# A nanobody against a bacterial RNA pyrophosphohydrolase

The target is a bacterial RNA pyrophosphohydrolase, an enzyme that trims phosphates from the 5′ end of RNA.

Target sequence: MEKPYRKNVGMVVFNARGEVLVGERTNFRGSWQFPQGGIDDGEEADSAAARELYEEVGVSNAKIVYEYPDWIRYDFPDTLPLNKHLRKFKGQTQKWFLLFWNGSAEDCQLDIHEREFEQVRFIPLRDCLSTVVSFKRDVYGRLVEAFEPIIRSYLDSERR

The binder is a nanobody of 123 residues, starting as: EVQLLESGGGEVQPGGSLRLSCAASGFTFSRSAMSWYRQAPGKQREWVSTIDAVGSINYAESVKGRFTISRDNAKNTLYLQMSSLRAEDTAVYYCAKSKYPFGGYRESTVDYWGQGTLVTVKP

Computed backbone of the complex, before any changes:
């Protein structure tokens, strides 16, 4: 029987300058990613996004402005070290949310729950492609294409 | 209380036209993404079109070029102009308010549904 995909949520959090929040993983130095985490049994994806964002970076007042319409799937590469409960999965299938939050990286709290990130930063959206591990680059490319015009529209509407 | 009240449905011959309206109340209409969905007999409800809070528009491939979504924020009203109607367009059409100001292409993003209005395309 082929291994299933783990249901997961990802969160692209942008600020008033249109920059996006990324974190460097504690166990994979040099590896930057958007916040993400598993969906609990019976949990709606938008509820999981809010919970995971709070647990990983301490942000509780971000507002969802867009849900990416498709679930995006990727396989774990054979060379990726996996913990015990991830080994039963072939990869992840992810629902992505775009959220507005006009805080700073210094306002984040990285140790509310089990620490996922060593540090976080806001960077230009396009720069995330040069910082992400290669097996996630296609996923992130789809996110940049979809989210950039929406971020622009949102920020333009806020100035009015 | 949020209310979405559709009207304008009816019977029409193939190639004909209809204009659906959805009167909205109980929320800030101008800040919401609004959509039309439809459900044909024996089928799952499917997305037809969305107009978001800033006026950007998307259509399902099956209706592109034949249907036009629009909104009048002063009247809190959503419209669907349907032309070149076909038998496969026969369905109950639902007005929908999205949870978010952008998007709304799937039922999971819908906050509130209208009661629906029946469109029947008959020879």
């Amino acid at each position: 029987m082929e291994k299933p995909y783990r249901k997961n949520v990802g969160m692209v959090v942008f600020n008033a300058r249109g920059e996006v929040l990324v974190g460097e993983r504690t166990n994979f130095r040099g590896s930057w990613q958007f916040p993400q985490g598993g969906i609990d049994d019976g949990e709606e994806a938008d509820s999981a996004a809010a919970r995971e964002l709070y647990e990983e970076v301490g942000v509780s007042n971000a507002k969802i402005v867009y849900e990416y319409p498709d679930w995006i799937r990727y396989d774990f590469p054979d060379t990726l070290p996996l913990n015990k409960h991830l080994r039963k999965f072939k990869g992840q299938t992810q629902k992505w949310f775009l959220l507005f939050w006009n805080g700073s990286a210094e306002d984040c709290q990285l140790d509310i729950h089990e620490r996922e990130f060593e540090q976080v930063r806001f960077i230009p959206l396009r720069d995330c492609l040069s910082t992400v591990v290669s097996f996630k680059r296609d996923v992130y490319g789809r996110l940049v294409e979809a989210f950039e015009p929406i971020i622009r529209s949102y920020l333009d509407s806020e100035r009015r | 209380e949020v209310q979405l009240l559709e009207s304008g449905g009816g019977e029409v011959q193939p190639g004909g036209s209809l204009r659906l309206s959805c009167a909205a109340s109980g929320f800030t209409f101008s800040r919401s993404a609004m959509s039309w969905y439809r459900q044909a007999p024996g089928k799952q409800r499917e997305w037809v079109s969305t107009i978001d809070a800033v006026g950007s528009i998307n259509y399902a491939e099956s209706v592109k070029g034949r249907f036009t979504i629009s909104r009048d924020n002063a009247k809190n009203t959503l419209y669907l102009q349907m032309s070149s109607l076909r038998a496969e367009d026969t369905a109950v059409y639902y007005c929908a308010k999205s949870k978010y100001p952008f998007g709304g292409y799937r039922e999971s993003t819908v906050d509130y549904w209208g009661q629906g209005t029946l469109v029947t395309v008959k020879p």

Numbering is sequential along each chain and follows no antibody scheme. The target's site centres on a strand, Ile64 to Glu67, that runs into a loop at Tyr68 and Pro69. Nearby lie the acidic Glu44 and Asp46, and a helix bearing Ile150, Ser153, Tyr154 and Ser157. The starting nanobody meets the site with its third binding loop, CDR3.

All structures and changes in binding described here are computed, not measured. Each variant is made from the best design so far and compared with it.

## The helix and the acidic patch

Could S56R boost the binder's affinity for the target?

Prediction: Yes, it likely boosts binding. The binder's Ser56, in CDR2, has no lasting contact, whereas arginine just reaches target Pro149 and Ile150. The nanobody shifts, and its Gly103 gains a backbone hydrogen bond with target Glu67. Binder Lys99 loses its salt bridge to target Asp46, and binder Arg106 its hydrogen bond to target Pro69. The benefit may owe more to the new seating than to arginine's light touch. S56R is carried forward.

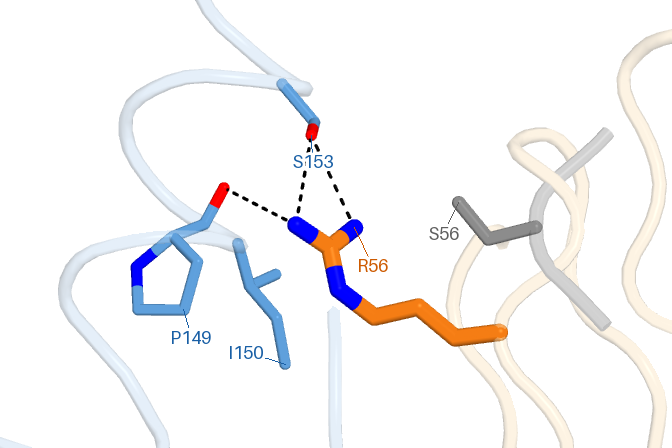
S56R, with the old side chain in gray, the new one in orange, and target Pro149, Ile150 and Ser153 in blue. In every panel, a dashed line is a polar contact in that particular model; the text counts only contacts that most of the models share.

Is Y100I tolerated without loss of affinity?

Prediction: No, much affinity is lost. In CDR3, Tyr100 hydrogen-bonds to target Asp46 and lies against target Ile64 and Val65. Isoleucine is hydrophobic but has neither the flat ring nor the hydroxyl, so it probably cannot serve both surfaces. The variant has no reliable bound structure and is dropped.

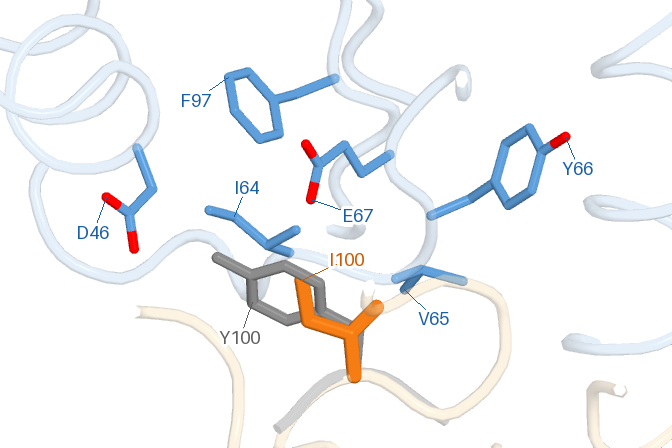
Y100I beside target Asp46, Ile64, Val65 and Glu67.

Hypothetically, would S108R make this binder worse at binding the target or better?

Prediction: Worse. Ser108, in CDR3, hydrogen-bonds to target Glu44, which arginine only grazes despite its opposite charge. Binder Lys99 regains its salt bridge, but binder Gly103 loses its bond with target Glu67, and binder Tyr105 leaves target Tyr66. The long side chain may unsettle the loop's fit along the strand. Serine stays.

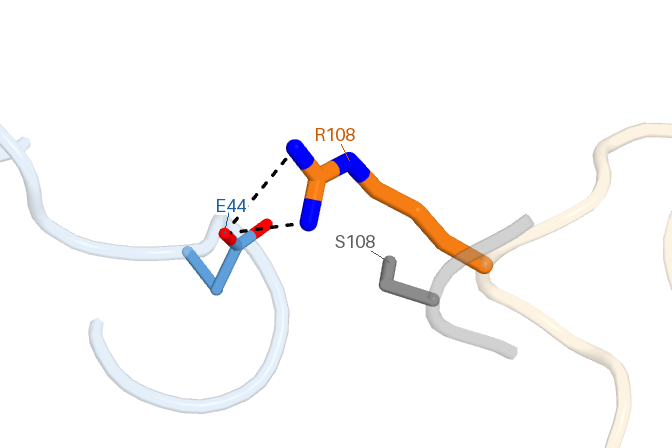
S108R beside target Glu44.

## CDR3 along the strand

Could F102L, Y105T and T109R together strengthen binding?

Prediction: No, they likely reduce it. All three sit in CDR3. Leu102 keeps most of phenylalanine's contacts but misses target Ser153, and Thr105 gives up tyrosine's packing from target Tyr66 through Pro69. Arg109 forms a salt bridge with target Glu67, which threonine only brushes. The binder shifts and loses its Gly103 backbone bond. The new charge pairing seems not to repay these losses, though no single change can be blamed. None is kept.

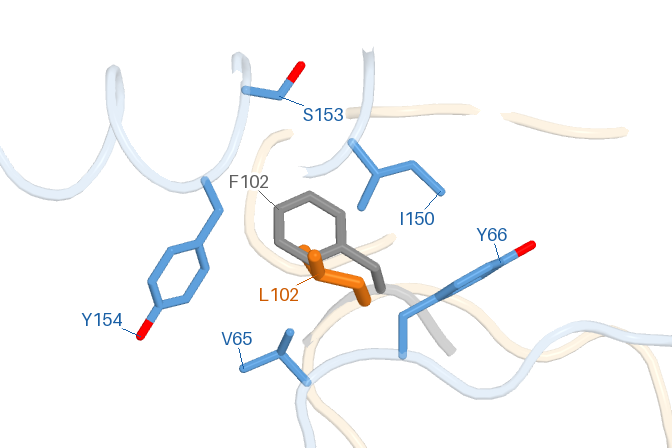
F102L among target Val65, Tyr66, Ile150, Ser153 and Tyr154.

Is R106S tolerated without loss of affinity?

Prediction: Yes, and affinity even improves. Arg106, in CDR3, forms a salt bridge with target Glu44. Serine trades this for hydrogen bonds to target Glu67 through both backbone and side chain. Binder Tyr105 adds a backbone bond to the same glutamate, and binder Thr109 settles against it. A small polar residue apparently lets the loop gather around Glu67. R106S joins S56R in the best design so far.

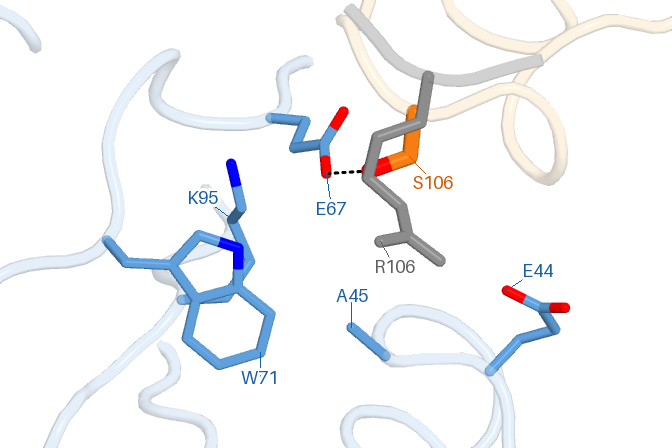
R106S with target Glu44, Glu67 and Lys95.

Would S98G make binding worse or better?

Prediction: Far worse. At the base of CDR3, neither serine nor glycine keeps contact with the target, so the contacts do not explain the result. Glycine allows more backbone freedom and might loosen the loop's support. Ser98 stays.

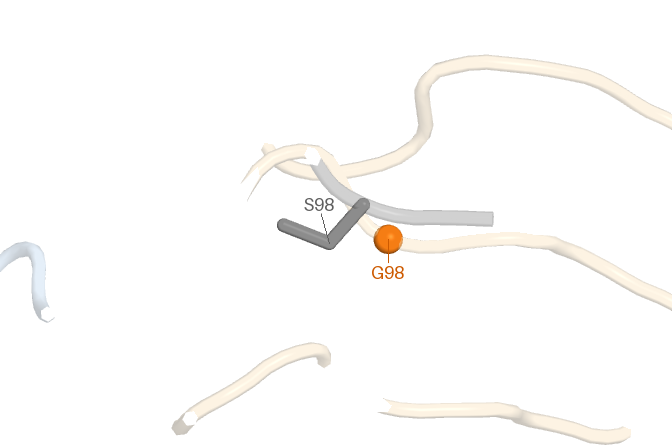
S98G, with no target residue near enough to be drawn.

Could K99R boost the binder's affinity?

Prediction: No, it likely reduces binding sharply. Lys99, in CDR3, now only skims target Asp46. Arginine makes a salt bridge there, but binder Thr109 comes away from target Glu67. That exchange hardly accounts for so large a loss, although it shows that an added salt bridge need not help. Lysine is retained.

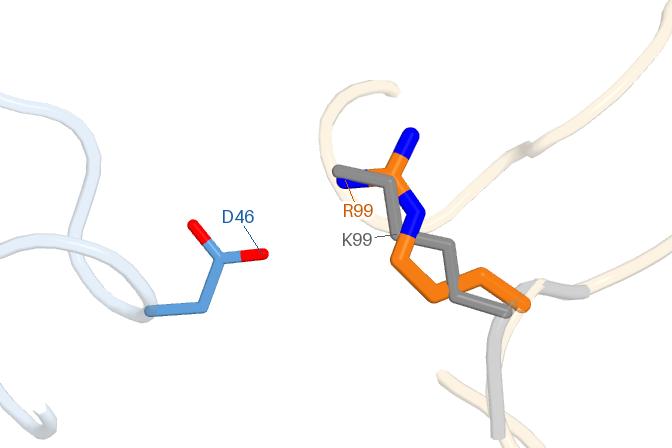
K99R beside target Asp46.

Are Y100H, Y105H and S108G tolerated together?

Prediction: No, the loss of affinity is large. Before these CDR3 changes, Tyr100 bonds to target Asp46, Tyr105 lies along target Tyr66 to Pro69, and Ser108 rests on target Glu44. Afterwards the binder cannot be placed with confidence. Histidine's smaller, more polar ring and glycine's flexibility could each contribute. The variant is set aside.

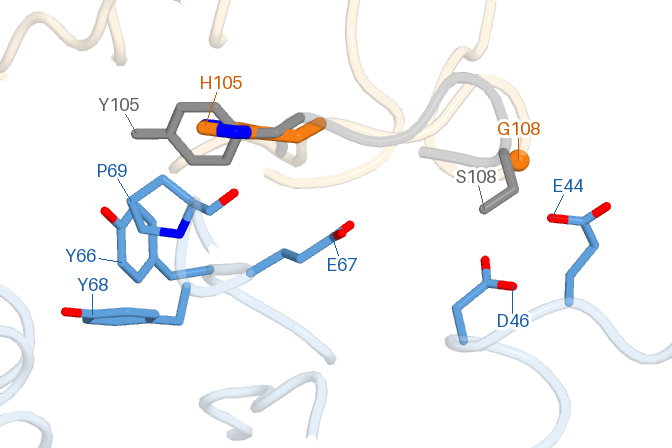
Y105H and S108G with target Glu44, Asp46 and Tyr66 to Pro69.

## CDR1, CDR2 and the helix face

Hypothetically, would F29I, R31S and A53L make this binder worse or better?

Prediction: Better. Positions 29 and 31, in CDR1, make no sustained contact before or after. In CDR2, leucine lightly touches target Ser157, which Ala53 does not reach. So faint a contact explains little, and the credit cannot be assigned to any one change. All three are carried forward.

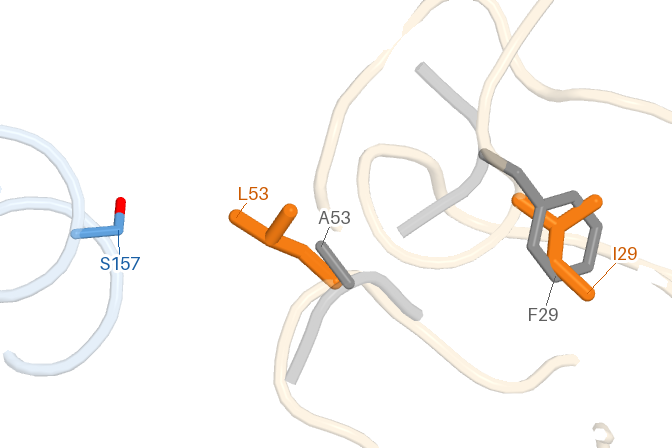
A53L and F29I, with target Ser157.

Could L53Y, F102V and S108Y together boost binding?

Prediction: No, they likely weaken it greatly. Binder Tyr53 exchanges leucine's touch on target Ser157 for packing against Tyr154. Binder Val102 still holds the strand but loses target Ile150, Ser153 and Tyr154. Binder Tyr108 bonds to target Glu67 in place of serine's contacts with Glu44 and Asp46, and the nanobody shifts. Valine may be too short to span strand and helix, but its effect is not isolated. None is kept.

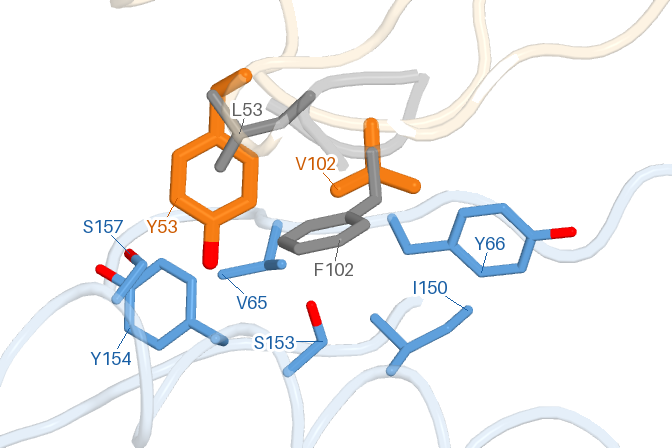
F102V and L53Y with target Val65, Tyr66, Ile150, Ser153, Tyr154 and Ser157.

## Around the target's Glu67

Is a return to arginine, S106R, tolerated without loss of affinity?

Prediction: No, affinity falls steeply. Serine's hydrogen bonds to target Glu67 give way to a glancing contact. Next door, binder Tyr105 loses its backbone bond to Glu67, along with its hydrogen bond and packing with target Tyr66. As with R106S, the likely reading is that serine helps seat its neighbour. Ser106 stays.

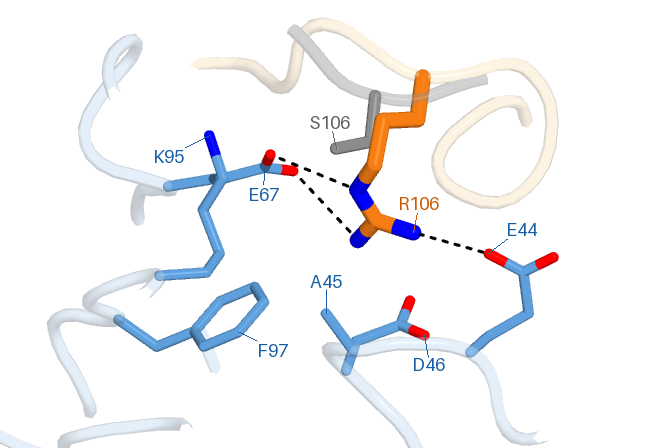
S106R with target Glu44, Asp46, Glu67 and Lys95.

Would Y100W leave the binder worse at binding or better?

Prediction: Much worse. Tryptophan still covers target Ile64 and Val65, but it only leans on target Asp46 and hydrogen-bonds to Glu67 instead. Binder Tyr105 loses its hold on target Tyr66 and its backbone bond to Glu67. The larger ring probably displaces part of the loop, so being aromatic seems insufficient here. Tyr100 is retained.

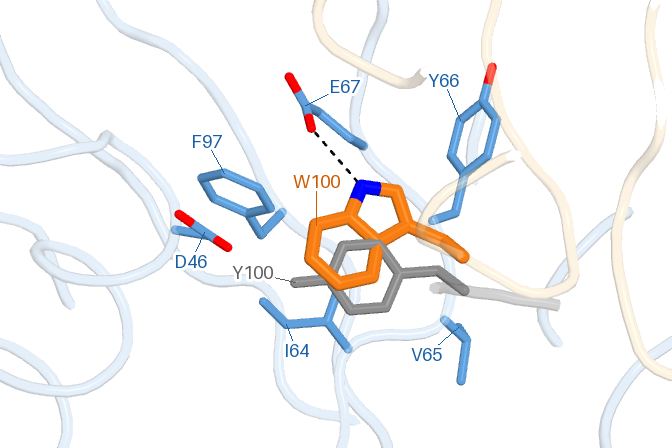
Y100W beside target Asp46 and Ile64 to Glu67.

Could S106G improve the binder's grip on the target?

Prediction: No, it likely causes a large drop. Glycine loses serine's bonds to target Glu67 and finds no other steady partner. Binder Tyr105 again loses target Tyr66 and its backbone bond to Glu67. Since both arginine and glycine fall short, position 106 appears to need a short side chain that can hydrogen-bond. Serine stays.

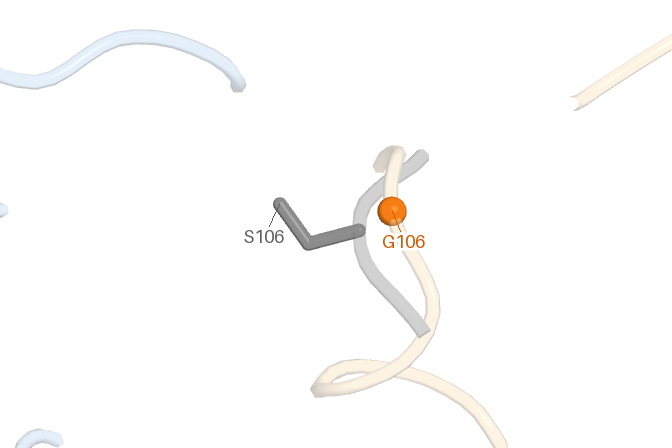
S106G, with the old binder laid onto the new pose and no target residue close enough to draw.

## Where strand and helix meet

Are V54I, F102M and S108P tolerated together?

Prediction: No, a great deal of affinity is lost. Beforehand, binder Val54 rests on target Ser153, binder Phe102 spans strand and helix, and binder Ser108 hydrogen-bonds to target Asp46. The variant yields no dependable bound arrangement. Isoleucine adds bulk, methionine replaces a rigid ring with a flexible chain, and proline removes a hydroxyl while constraining the backbone. Any of these could matter, and all are dropped.

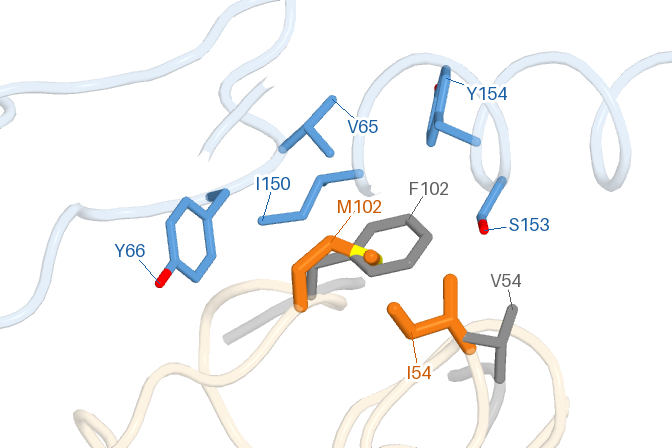
F102M and V54I with target Val65, Tyr66, Ile150, Ser153 and Tyr154.

Hypothetically, would Y100F, G103R and Y105S make binding worse or better?

Prediction: Far worse. Phenylalanine lacks the hydroxyl that binder Tyr100 offers target Asp46. Arginine adds bulk where binder Gly103 pairs with the backbone of target Glu67, and serine removes the ring that lies along target Tyr66 to Pro69. How this variant would sit on the target is uncertain, so these remain possible causes that cannot be separated. None is carried forward.

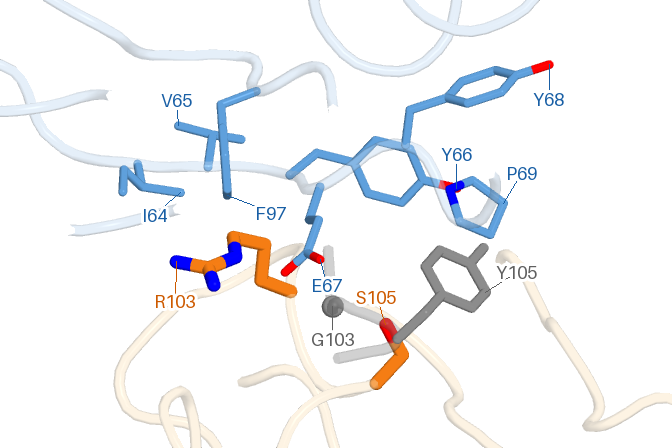
G103R and Y105S along target Ile64 to Pro69.

Could G104L boost affinity for the target?

Prediction: No, it likely reduces binding severely. Gly104, in CDR3, scarcely meets target Glu67, yet with leucine no convincing complex emerges. Glycine can take backbone angles and fit spaces that leucine cannot, so its role may be to shape the loop. It stays.

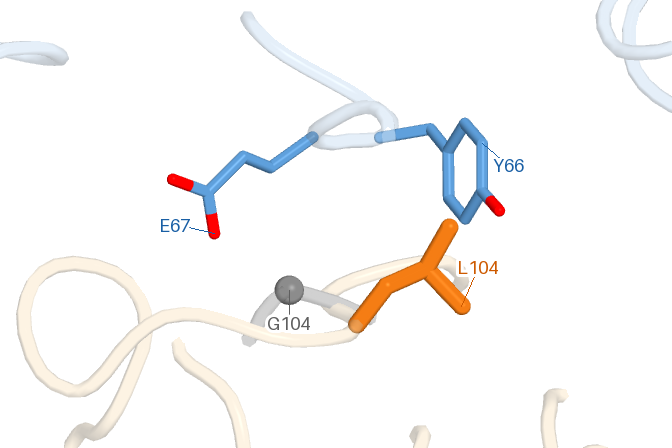
G104L near target Tyr66 and Glu67, with the variant laid onto the earlier design's pose.

Is F102L on its own tolerated without loss of affinity?

Prediction: No, affinity is lost. Leucine keeps the backbone bond with target Val65 and still touches Tyr66, Ile150 and Tyr154, but no longer packs against Val65 or Ser153. Binder Val54 also leaves target Ser153, and binder Ser108 loses its bond to target Asp46. Phenylalanine's broad ring seems to fill this largely hydrophobic space more completely, and it is retained.

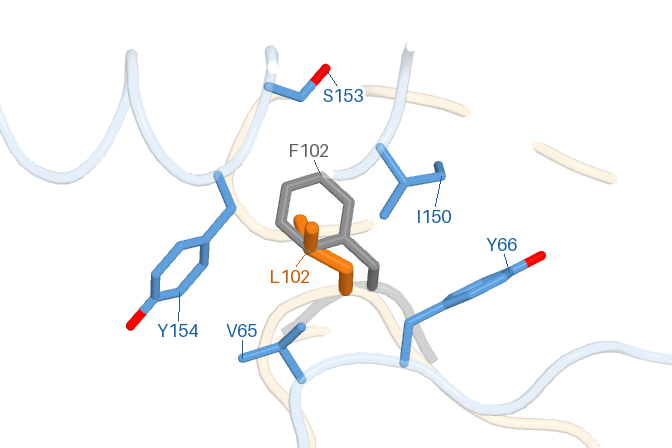
F102L between target Val65 and Tyr66 and the helix residues Ile150, Ser153 and Tyr154.

## The whole interface

The best design overall carries F29I, R31S, A53L, S56R and R106S. It is predicted to bind far better than the starting nanobody, and its interface is modelled with confidence.

Final sequence: EVQLLESGGGEVQPGGSLRLSCAASGFTISSSAMSWYRQAPGKQREWVSTIDLVGRINYAESVKGRFTISRDNAKNTLYLQMSSLRAEDTAVYYCAKSKYPFGGYSESTVDYWGQGTLVTVKP

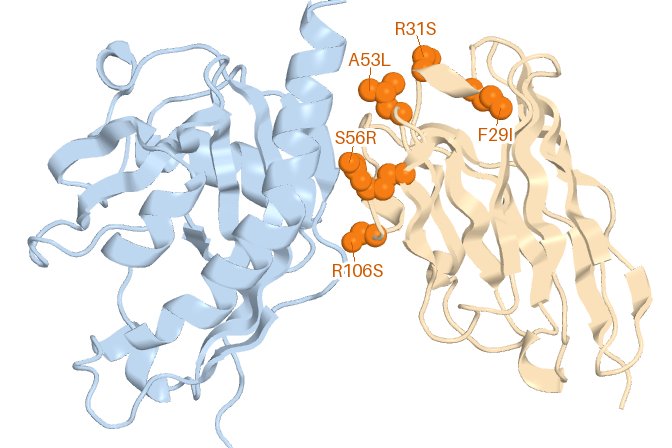
The final complex, with the target in pale blue, the binder in pale orange and side chains that differ from the start as orange spheres.

The predictions favor a binder whose CDR3 follows the target's strand, with binder Phe102 and Gly103 pairing backbone to backbone with target Val65 and Glu67. Aromatic side chains supply much of the packing. Position 100 prefers tyrosine, which covers target Ile64 and Val65 while bonding to Asp46. Position 102 prefers phenylalanine, which reaches from strand to helix. Binder Tyr105 lies along target Tyr66 to Pro69 and looks important, although it is only ever replaced alongside other changes.

Near the acidic residues, the predictions favor small hydrogen-bonding side chains: serine at 106 for target Glu67, and serine at 108 for target Glu44 and Asp46. They also favor keeping binder Ser98 and Gly104, probably for loop shape. Outside CDR3, binder Val54 rests against the helix, Arg56 is favored, and Ile29, Ser31 and Leu53 are supported only as a group.

What to avoid, on these predictions, is arginine at 99, 106 or 108 merely because acids lie nearby, smaller aliphatic residues at 100 or 102, a larger ring at 100, bulk at 104, and glycine at 98 or 106.